# Nanobody design against a Clostridium DUF6075 protein

Target, a DUF6075 family protein from an unclassified Clostridium (possibly a single domain of it): MKFLSKEHEERFNQCILKDRTASTDVERYALFYILSGSKDIWRKGVEKFYSFENQGILKSGLRIDLCTSSRASIKLAFNLYNGATIGKDISVMDIFTSLDTENKKLALTAIEYRVMGCK

Starting nanobody (VHH): QVQLVESGGGLVQAGGSLRLSCAASGFTTNVWRMEWYRQAPGKEREGVAAIFGNGHGTRYADSVKGRFTISRDNAKNTVYLQMNSLKPEDTAVYYCNVQDNNGDEDSRTYWGQGTQVTVSA

Structure prediction before any mutation:
């Protein structure tokens, strides 16, 4: 899995360690890759979007103040996690036309890992 | 109350077989994934096999592929792990794990209490 920066990798590893995510759990790997890769999402707090206690996604996090690109990134992350379709406009083009360039890079890497299981 | 109960563990000689069961009850939502994890003494917990809802198939760890088979009985809401050609390194506590899918709602992961599998040389 290729990270955008050393800081992205460190943030991702914090999520994996805190969650105790198994190395085979490509669903959570893709989720945490996206949530840790955006500075806007990370600053708002990963715990707004994922419960480490319940080990599950928090749809309620989408109600906070988010820019269009961050909101689309989180919708994609939730869909990659367990097939969640939150609200309307979850199509590939709806998501990707809403993403900025950096979040497009995160999205493509996460999709590849989720689907192909890059080992 | 959501409840997962594992059974079928025990002591078996190398080359033998066991069948684990995980009976799931109390779910009011769709089950996305049912999975078996294992943890040996002094090791991290690892995923062994998973079965997904809605025809999304199965997933196996490389170390058990070809030897273990996961299956599901939807009528009994039960998942099974058939373990063949067992090796001493398969010795662990085996845990059932369920991840729900609440559509547009928050999701949760549930863990069973575990069942011991011991494979003697």
């Amino acid at each position: 899995m290729k990270f955008l920066s050393k800081e992205h990798e460190e943030r991702f590893n914090q999520c994996i360690l805190k969650d105790r995510t198994a190395s085979t759990d490509v669903e959570r790997y893709a989720l945490f890759y996206i949530l840790s890769g955006s500075k806007d999402i990370w600053r708002k707090g990963v715990e707004k979007f994922y419960s480490f206690e319940n080990q599950g996604i928090l749809k309620s996090g989408l109600r906070i103040d988010l820019c269009t690109s961050s909101r689309a990134s989180i919708k994609l992350a939730f869909n990659l996690y367990n097939g969640a379709t939150i609200g309307k406009d979850i199509s590939v083009m709806d998501i990707f036309t809403s993403l900025d360039t950096e979040n497009k890079k995160l999205a493509l890497t996460a999709i590849e890992y989720r689907v192909m299981g890059c080992k | 109350q959501v409840q997962l109960v594992e059974s079928g563990g025990g002591l078996v000689q190398a080359g033998g077989s066991l069948r684990l069961s995980c009976a799931a009850s109390g779910f009011t939502t769709n089950v996305w994934r049912m999975e078996w994890y294992r943890q040996a003494p002094g090791k991290e917990r690892e995923g062994v096999a998973a079965i997904f809802g809605n025809g999304h198939g199965t997933r196996y760890a490389d170390s058990v592929k070809g030897r273990f088979t996961i299956s599901r009985d939807n009528a009994k809401n039960t998942v099974y792990l058939q373990m063949n050609s067992l090796k001493p390194e398969d010795t662990a506590v085996y845990y059932c794990n369920v991840q729900d899918n609440n559509g547009d709602e928050d999701s949760r992961t549930y863990w069973g209490q575990g069942t011991q599998v011991t494979v003697s040389a």

The site comprised loop residues of the target, including A22, T24, D25 and N54 to L58, and helical residues, including E27, R28, K59, S60, Y81 and N82. The nanobody's CDR3 ran along target N54 to K59, while its R33 formed salt bridges with target D25 and E27, and its R59 with E27. Numbering is sequential along each chain, with no antibody scheme applied.

All structures and outcomes were computed, and none was confirmed by experiment. Each candidate carried replacements in the nanobody and was compared with the template, the best design up to that point.

## 1. D104F/T109D

In CDR3, D104 only grazed target K59 and T85. T109 hydrogen-bonded to target R28 and the backbones of N54 and Q55, and packed against Q55. The candidate showed a large predicted loss. No reliable pose emerged, so there were no new contacts to read, but the closely engaged T109 seemed the likelier source.

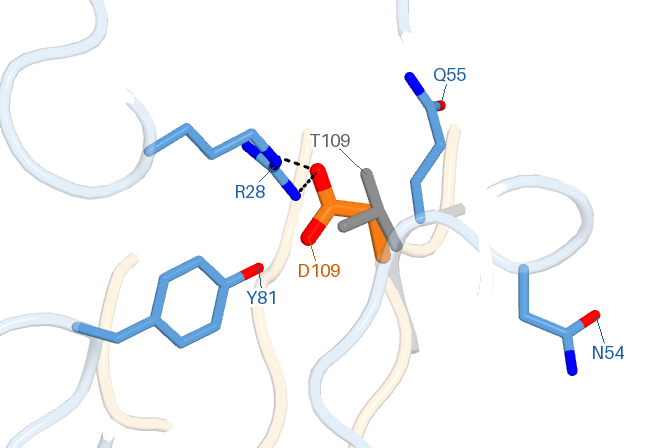
T109D near target R28, N54, Q55 and Y81, with the old side chain in gray, the new one in orange and target residues in blue. Throughout, dashed lines are the polar contacts of just the one model drawn; the discussion ignores those that don't recur across predictions.

## 2. F52W/S107A

F52 in CDR2 rested against target E27, and S107 in CDR3 hydrogen-bonded to the backbone of target I57. A large predicted loss followed, with no dependable placement of the nanobody. Alanine lacks serine's hydroxyl and tryptophan needs more room than phenylalanine, so either could have been responsible.

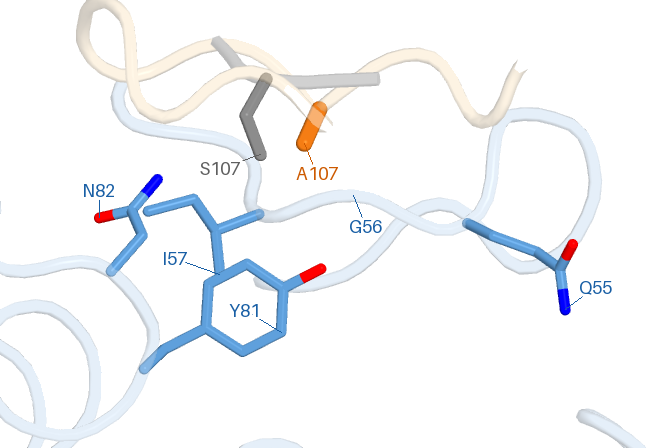
S107A with target Q55, G56, I57, Y81 and N82.

## 3. G103L/T109V

G103 in CDR3 had no stable contact, whereas T109 bonded to target R28, N54 and Q55. The predicted loss was large and the pose uncertain. Valine keeps threonine's shape without its hydroxyl, which suggested a need for polarity at 109, although leucine might also have restricted the loop at 103.

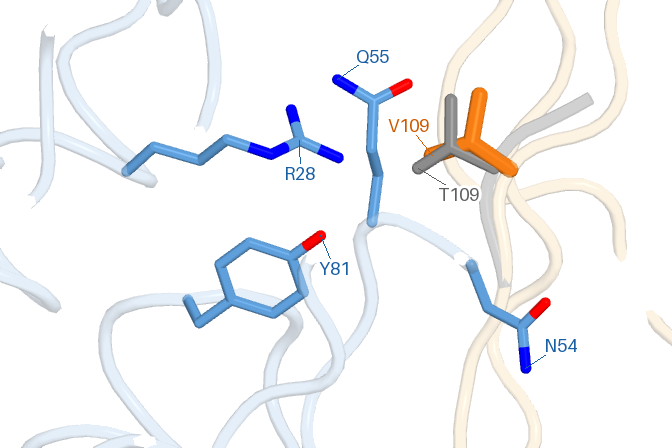
T109V beside target R28, N54, Q55 and Y81.

## 4. D106R

D106 in CDR3 packed against target L58 and hydrogen-bonded to the backbone of K59. Arginine gave a clear predicted loss. It still touched L58 but dropped the K59 bond, and nanobody N101 lost its bond to target N82. Nanobody E105 gained a backbone bond to K59 and a salt bridge with target R63, without making up the difference. A short acid probably suited the backbone NH groups at the start of this target helix better than a long cation.

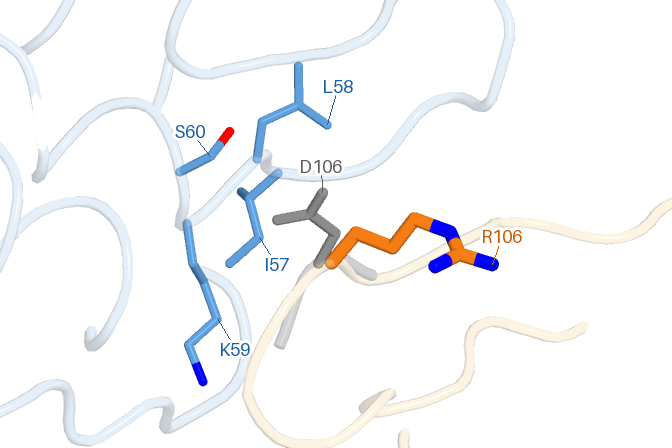
D106R alongside target I57, L58, K59 and S60.

## 5. S107I/R108N

S107 bonded to the backbone of target I57, and its CDR3 neighbor R108 packed against and hydrogen-bonded to target N54. This pair produced a clear predicted loss. The pose shifted, leaving I107 without a stable contact while N108 took over at I57. Nanobody D106 let go of target L58 and K59, and T109 lost its bond to R28. New salt bridges, from nanobody E35 to target R28 and E44 to R20, apparently could not offset a CDR3 that had slipped out of register.

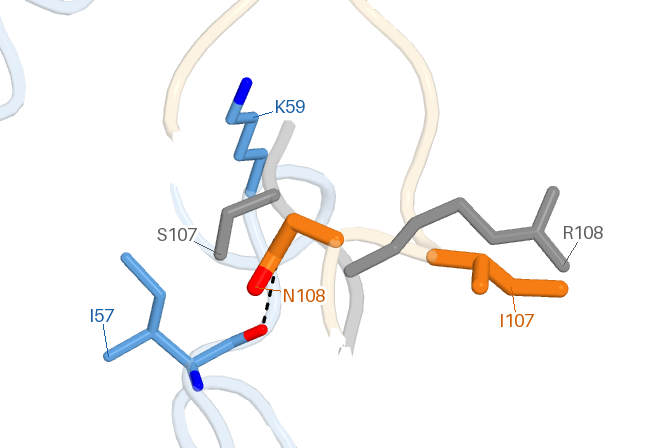
S107I/R108N with target I57 and K59, the old nanobody overlaid on the new pose.

## 6. Q99I/S107F

Q99 in CDR3 hydrogen-bonded to target R28 and Y81 and packed against Y81, while S107 held the I57 backbone. The result was a clear predicted loss. I99 retained only the packing. F107 kept the backbone pairing with I57 and lay against target I57 and K59, but lacked the hydroxyl's bond. Nonpolar contact seemed a poor trade for hydrogen bonds at one or both positions.

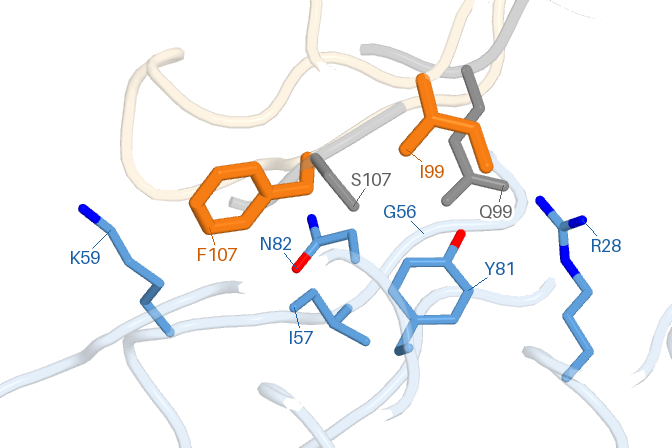
Q99I/S107F among target R28, I57, K59, Y81 and N82.

## 7. D104S

D104 sat at the edge of the interface, brushing target K59 and T85. With serine, the prediction was essentially unchanged, and the template was kept. S104 still brushed K59, so the acid probably contributed little despite the nearby lysine.

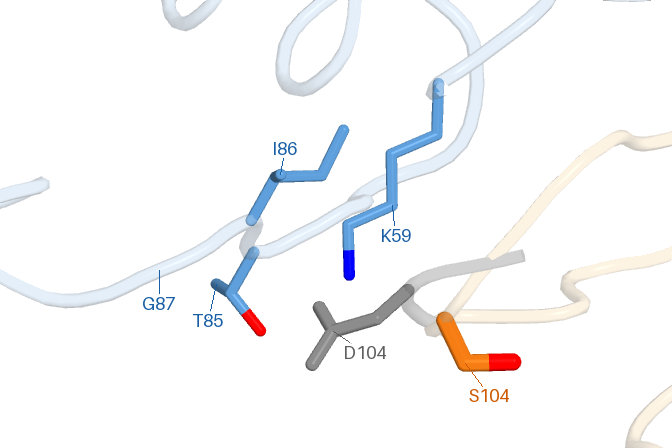
D104S near target K59, T85, I86 and G87.

## 8. G47E/S107K

Framework G47 lightly touched target A22 and T24, and S107 bonded to target I57. The candidate suffered a large predicted loss and had no trustworthy pose. Both replacements put long, charged side chains in place of small ones, so crowding or charge burial at either position was plausible.

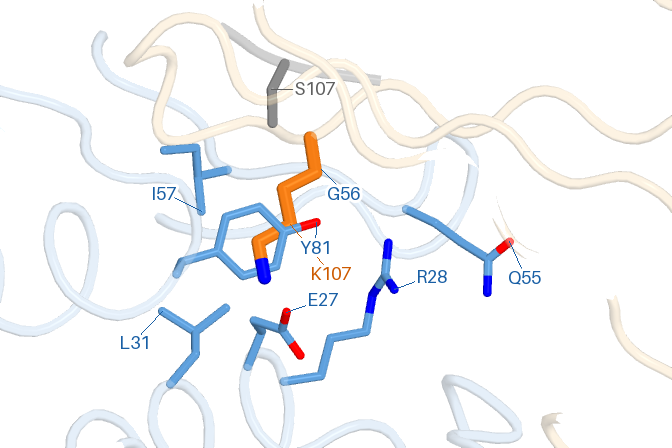
S107K with target E27, R28, Q55, I57 and Y81.

## 9. D104P/T109F

D104 made only glancing contact with target K59 and T85, while T109 bonded to target R28, N54 and Q55. Together the replacements brought a large predicted loss. In a shifted pose, P104 grazed K59 and F109 packed against target S51, N54, G56 and L58, with none of threonine's hydrogen bonds. Nanobody Y37 gained a bond to R28, but R108 left N54 and W111 lost its bond to Q55. The ring probably could not fit where threonine had sat, though proline's part was not separated.

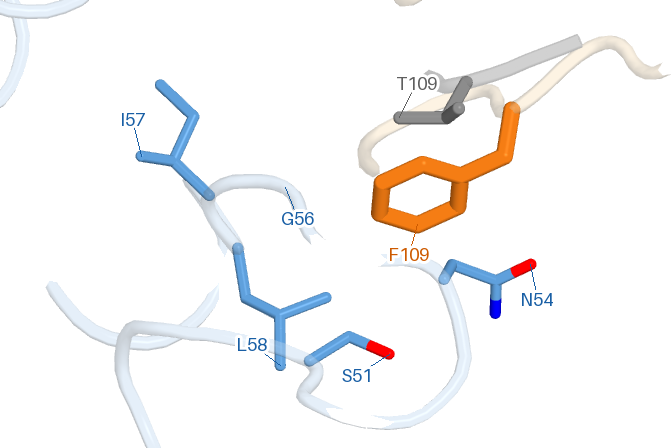
T109F with target S51, N54, G56 and L58, the old nanobody overlaid on the new pose.

## 10. S107R/R108Y

S107 and R108 hydrogen-bonded to target I57 and N54, respectively. Replacing both led to a large predicted loss, and the complex could not be modelled with confidence. Arginine may have been too long for position 107, but tyrosine at 108 could also have contributed.

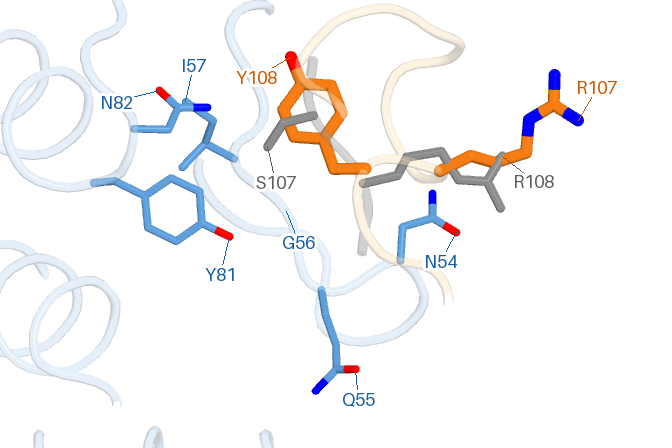
S107R/R108Y by target N54, Q55, G56 and I57.

## 11. T109D

This candidate changed only T109, the partner of target R28, N54 and Q55. The predicted loss was large, with no reliable pose. T109D was therefore enough to account for candidate 1. Although aspartate could in principle pair with R28, the position seemed to need threonine's neutral hydroxyl and branched shape.

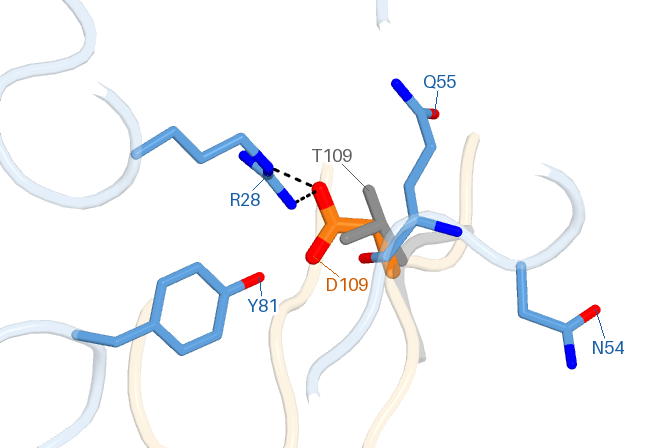
T109D next to target R28, N54, Q55 and Y81.

## 12. D104Y/S107N

D104 skimmed target K59 and T85, and S107 bonded to the I57 backbone. Here the predicted loss was large and the nanobody's position unresolved. Asparagine is polar, but its amide may not have matched the geometry of a short hydroxyl. The bulky tyrosine remained another possible cause.

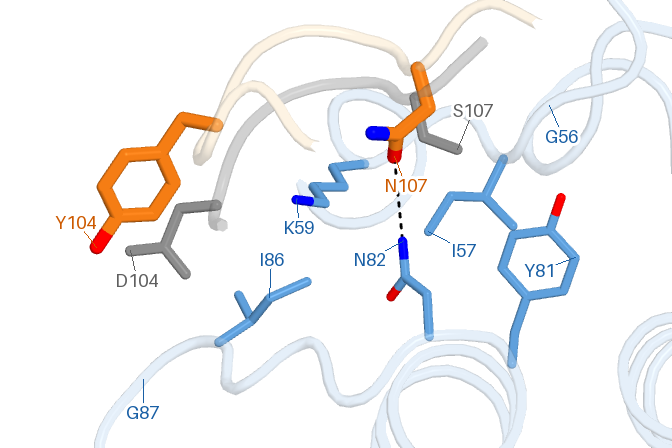
D104Y/S107N near target I57, K59, N82 and I86.

## 13. Q99W/T109H

Q99 and T109 both hydrogen-bonded to target R28, with Q99 also reaching Y81, and T109 reaching N54 and Q55. Introducing the two rings caused a large predicted loss. No credible pose was found, perhaps because the space around R28 could not accommodate one or both.

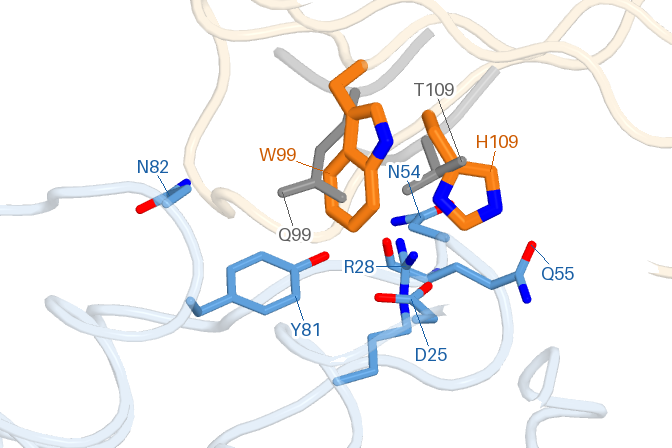
Q99W/T109H around target R28, N54, Q55 and Y81.

## 14. N54G/S107T

The nanobody's own N54, in CDR2, had no stable contact, while S107 bonded to the backbone of target I57. The pair gave a clear predicted gain and became the template. T107 preserved serine's hydrogen bonds and added packing against I57. Nanobody D106 gained a bond to target S60, although R108 lost its bond to target N54. Threonine's extra methyl, with the hydroxyl retained, offered a likely explanation. G54 made no stable contact, but an indirect benefit could not be excluded.

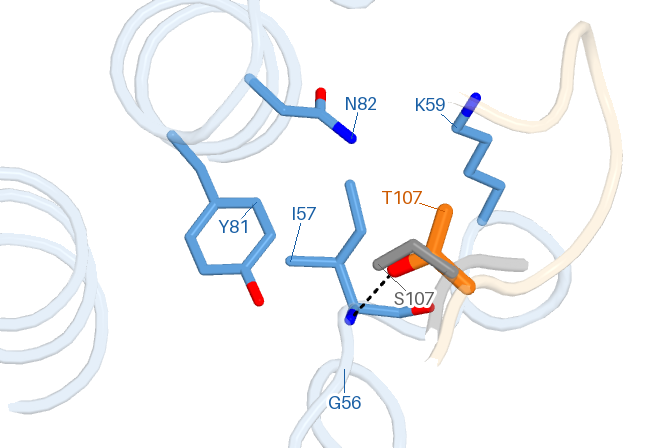
S107T with target G56, I57, K59, Y81 and N82.

## 15. E105L/T107A

E105 in CDR3 just reached target K59, and T107 both bonded to and packed against target I57. This combination showed a large predicted loss. L105 still grazed K59, and A107 kept the backbone pairing and packing but lost the hydroxyl's bond. Nanobody Y37 gained contact with target A22, while D100 and N101 lost bonds to N82, and D106 to S60. The hydroxyl may have steadied the whole loop, though removing the acid near K59 could also have mattered.

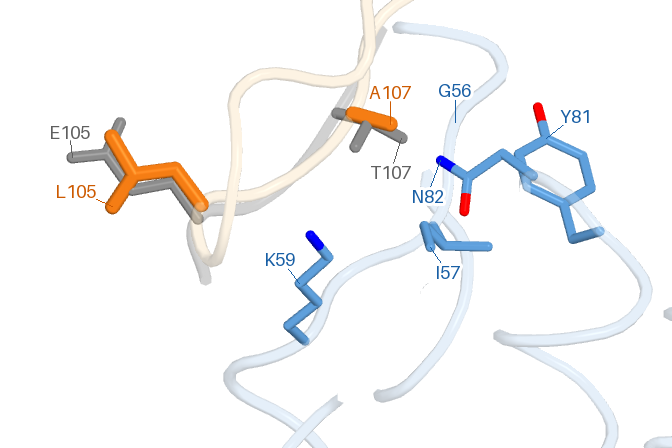
E105L/T107A with target G56, I57, K59 and N82.

## 16. G47L

Framework G47 lay in light contact with target A22 and T24. Leucine resulted in a clear predicted loss. It packed against A22, and nanobody W32, E44 and R59 gained contacts with target Y81, R20 and T24, respectively. In CDR3, however, D100 lost its bond to target N82, T109 its bond to R28, and R108 its packing against N54. The added bulk probably nudged the nanobody at CDR3's expense.

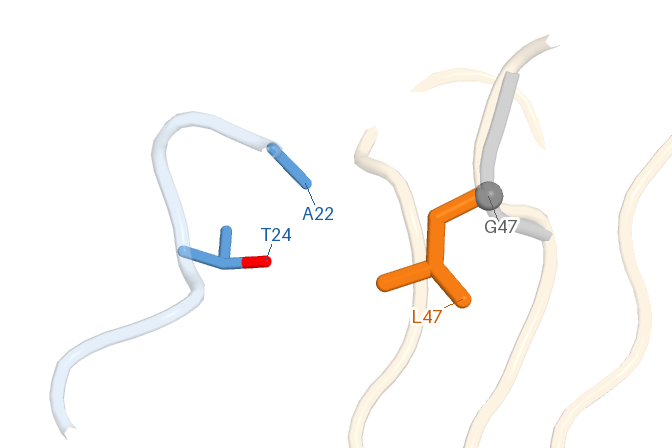
G47L with target A22 and T24, the old nanobody overlaid on the new pose.

## 17. Q99E

In this template, Q99 packed against and hydrogen-bonded to target Y81 but no longer bonded to R28. Glutamate delivered a clear predicted gain and was carried forward. E99 kept the Y81 contacts and formed a salt bridge with R28. Nanobody W32 added packing against target E27 and Y81, and nanobody R59 bonded to the T24 backbone, while D100 and N101 lost bonds to N82. The likely advantage was a complementary charge on a side chain of nearly the same shape.

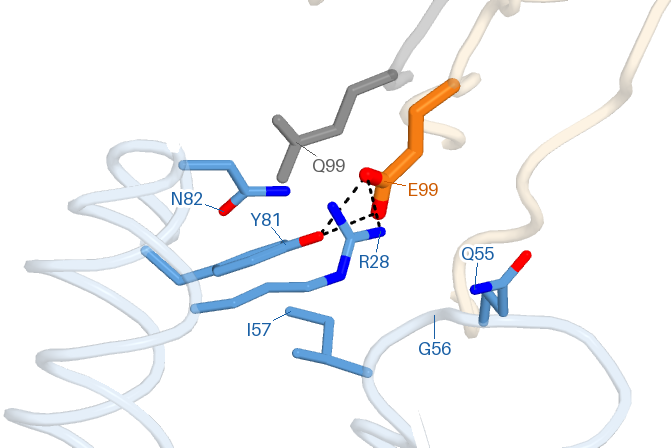
Q99E with target R28, Q55, Y81 and N82.

## 18. G103P/D104G

The backbone of G103 now hydrogen-bonded to target K59, and D104 grazed K59 and T85. A clear predicted gain made this candidate the template. P103 touched K59 only lightly, as G104 did K59 and R63. Nearby, nanobody N101 gained a bond to target N82, and the N102 backbone bonded to K59. Proline followed by glycine often favors a turn, so the pair may have positioned its neighbors better. Neither replacement was tried alone.

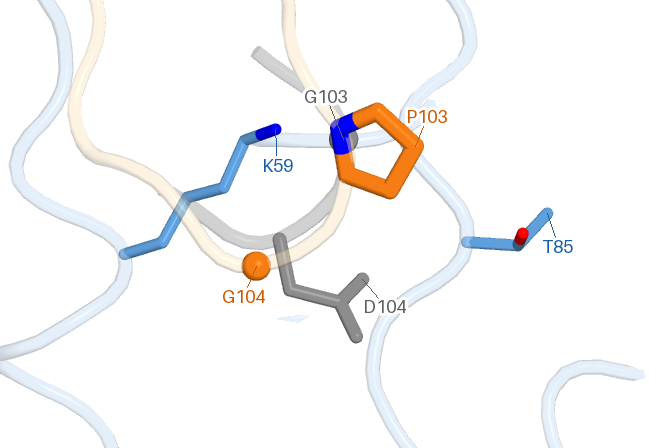
G103P/D104G near target K59 and T85.

## The resulting design

The best design carried N54G/Q99E/G103P/D104G/S107T, with a confidently modelled interface and a large predicted gain over the start.

Final sequence: QVQLVESGGGLVQAGGSLRLSCAASGFTTNVWRMEWYRQAPGKEREGVAAIFGGGHGTRYADSVKGRFTISRDNAKNTVYLQMNSLKPEDTAVYYCNVEDNNPGEDTRTYWGQGTQVTVSA

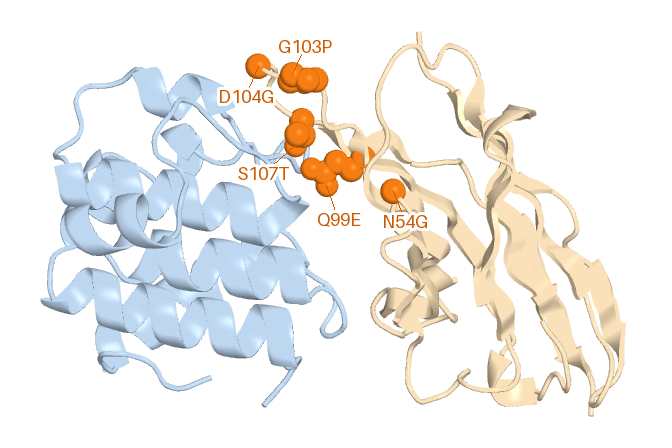
The final complex, with the target in pale blue, the nanobody in pale orange and side chains that differ from the start as orange spheres.

## What the predictions favor

The predictions favored a CDR3 held along target N54 to S60 by backbone pairing and short polar side chains. That meant aspartate at 106 for target K59 and S60, a small hydroxyl residue at 107 for I57, and threonine at 109 for R28 and Q55. Threonine looked best at 107, although that position was never changed alone. Glutamate at 99 complemented target R28 and Y81, and the lightly contacting positions 103 and 104 suited a proline-glycine pair.

Outside CDR3, nanobody W32 packed against target E27, Y81 and N82, while R33 and R59 supplied positive charge to the acidic D25 and E27 patch. These three were never varied, so their importance rested on modelled contacts alone.

The predictions argued against reversing the charge at 106, replacing T109, dropping the hydroxyl at 107, and adding bulk at 99 or framework position 47. Extra contacts elsewhere generally did not compensate when CDR3 lost its hydrogen bonds along the target's N54 to S60 stretch.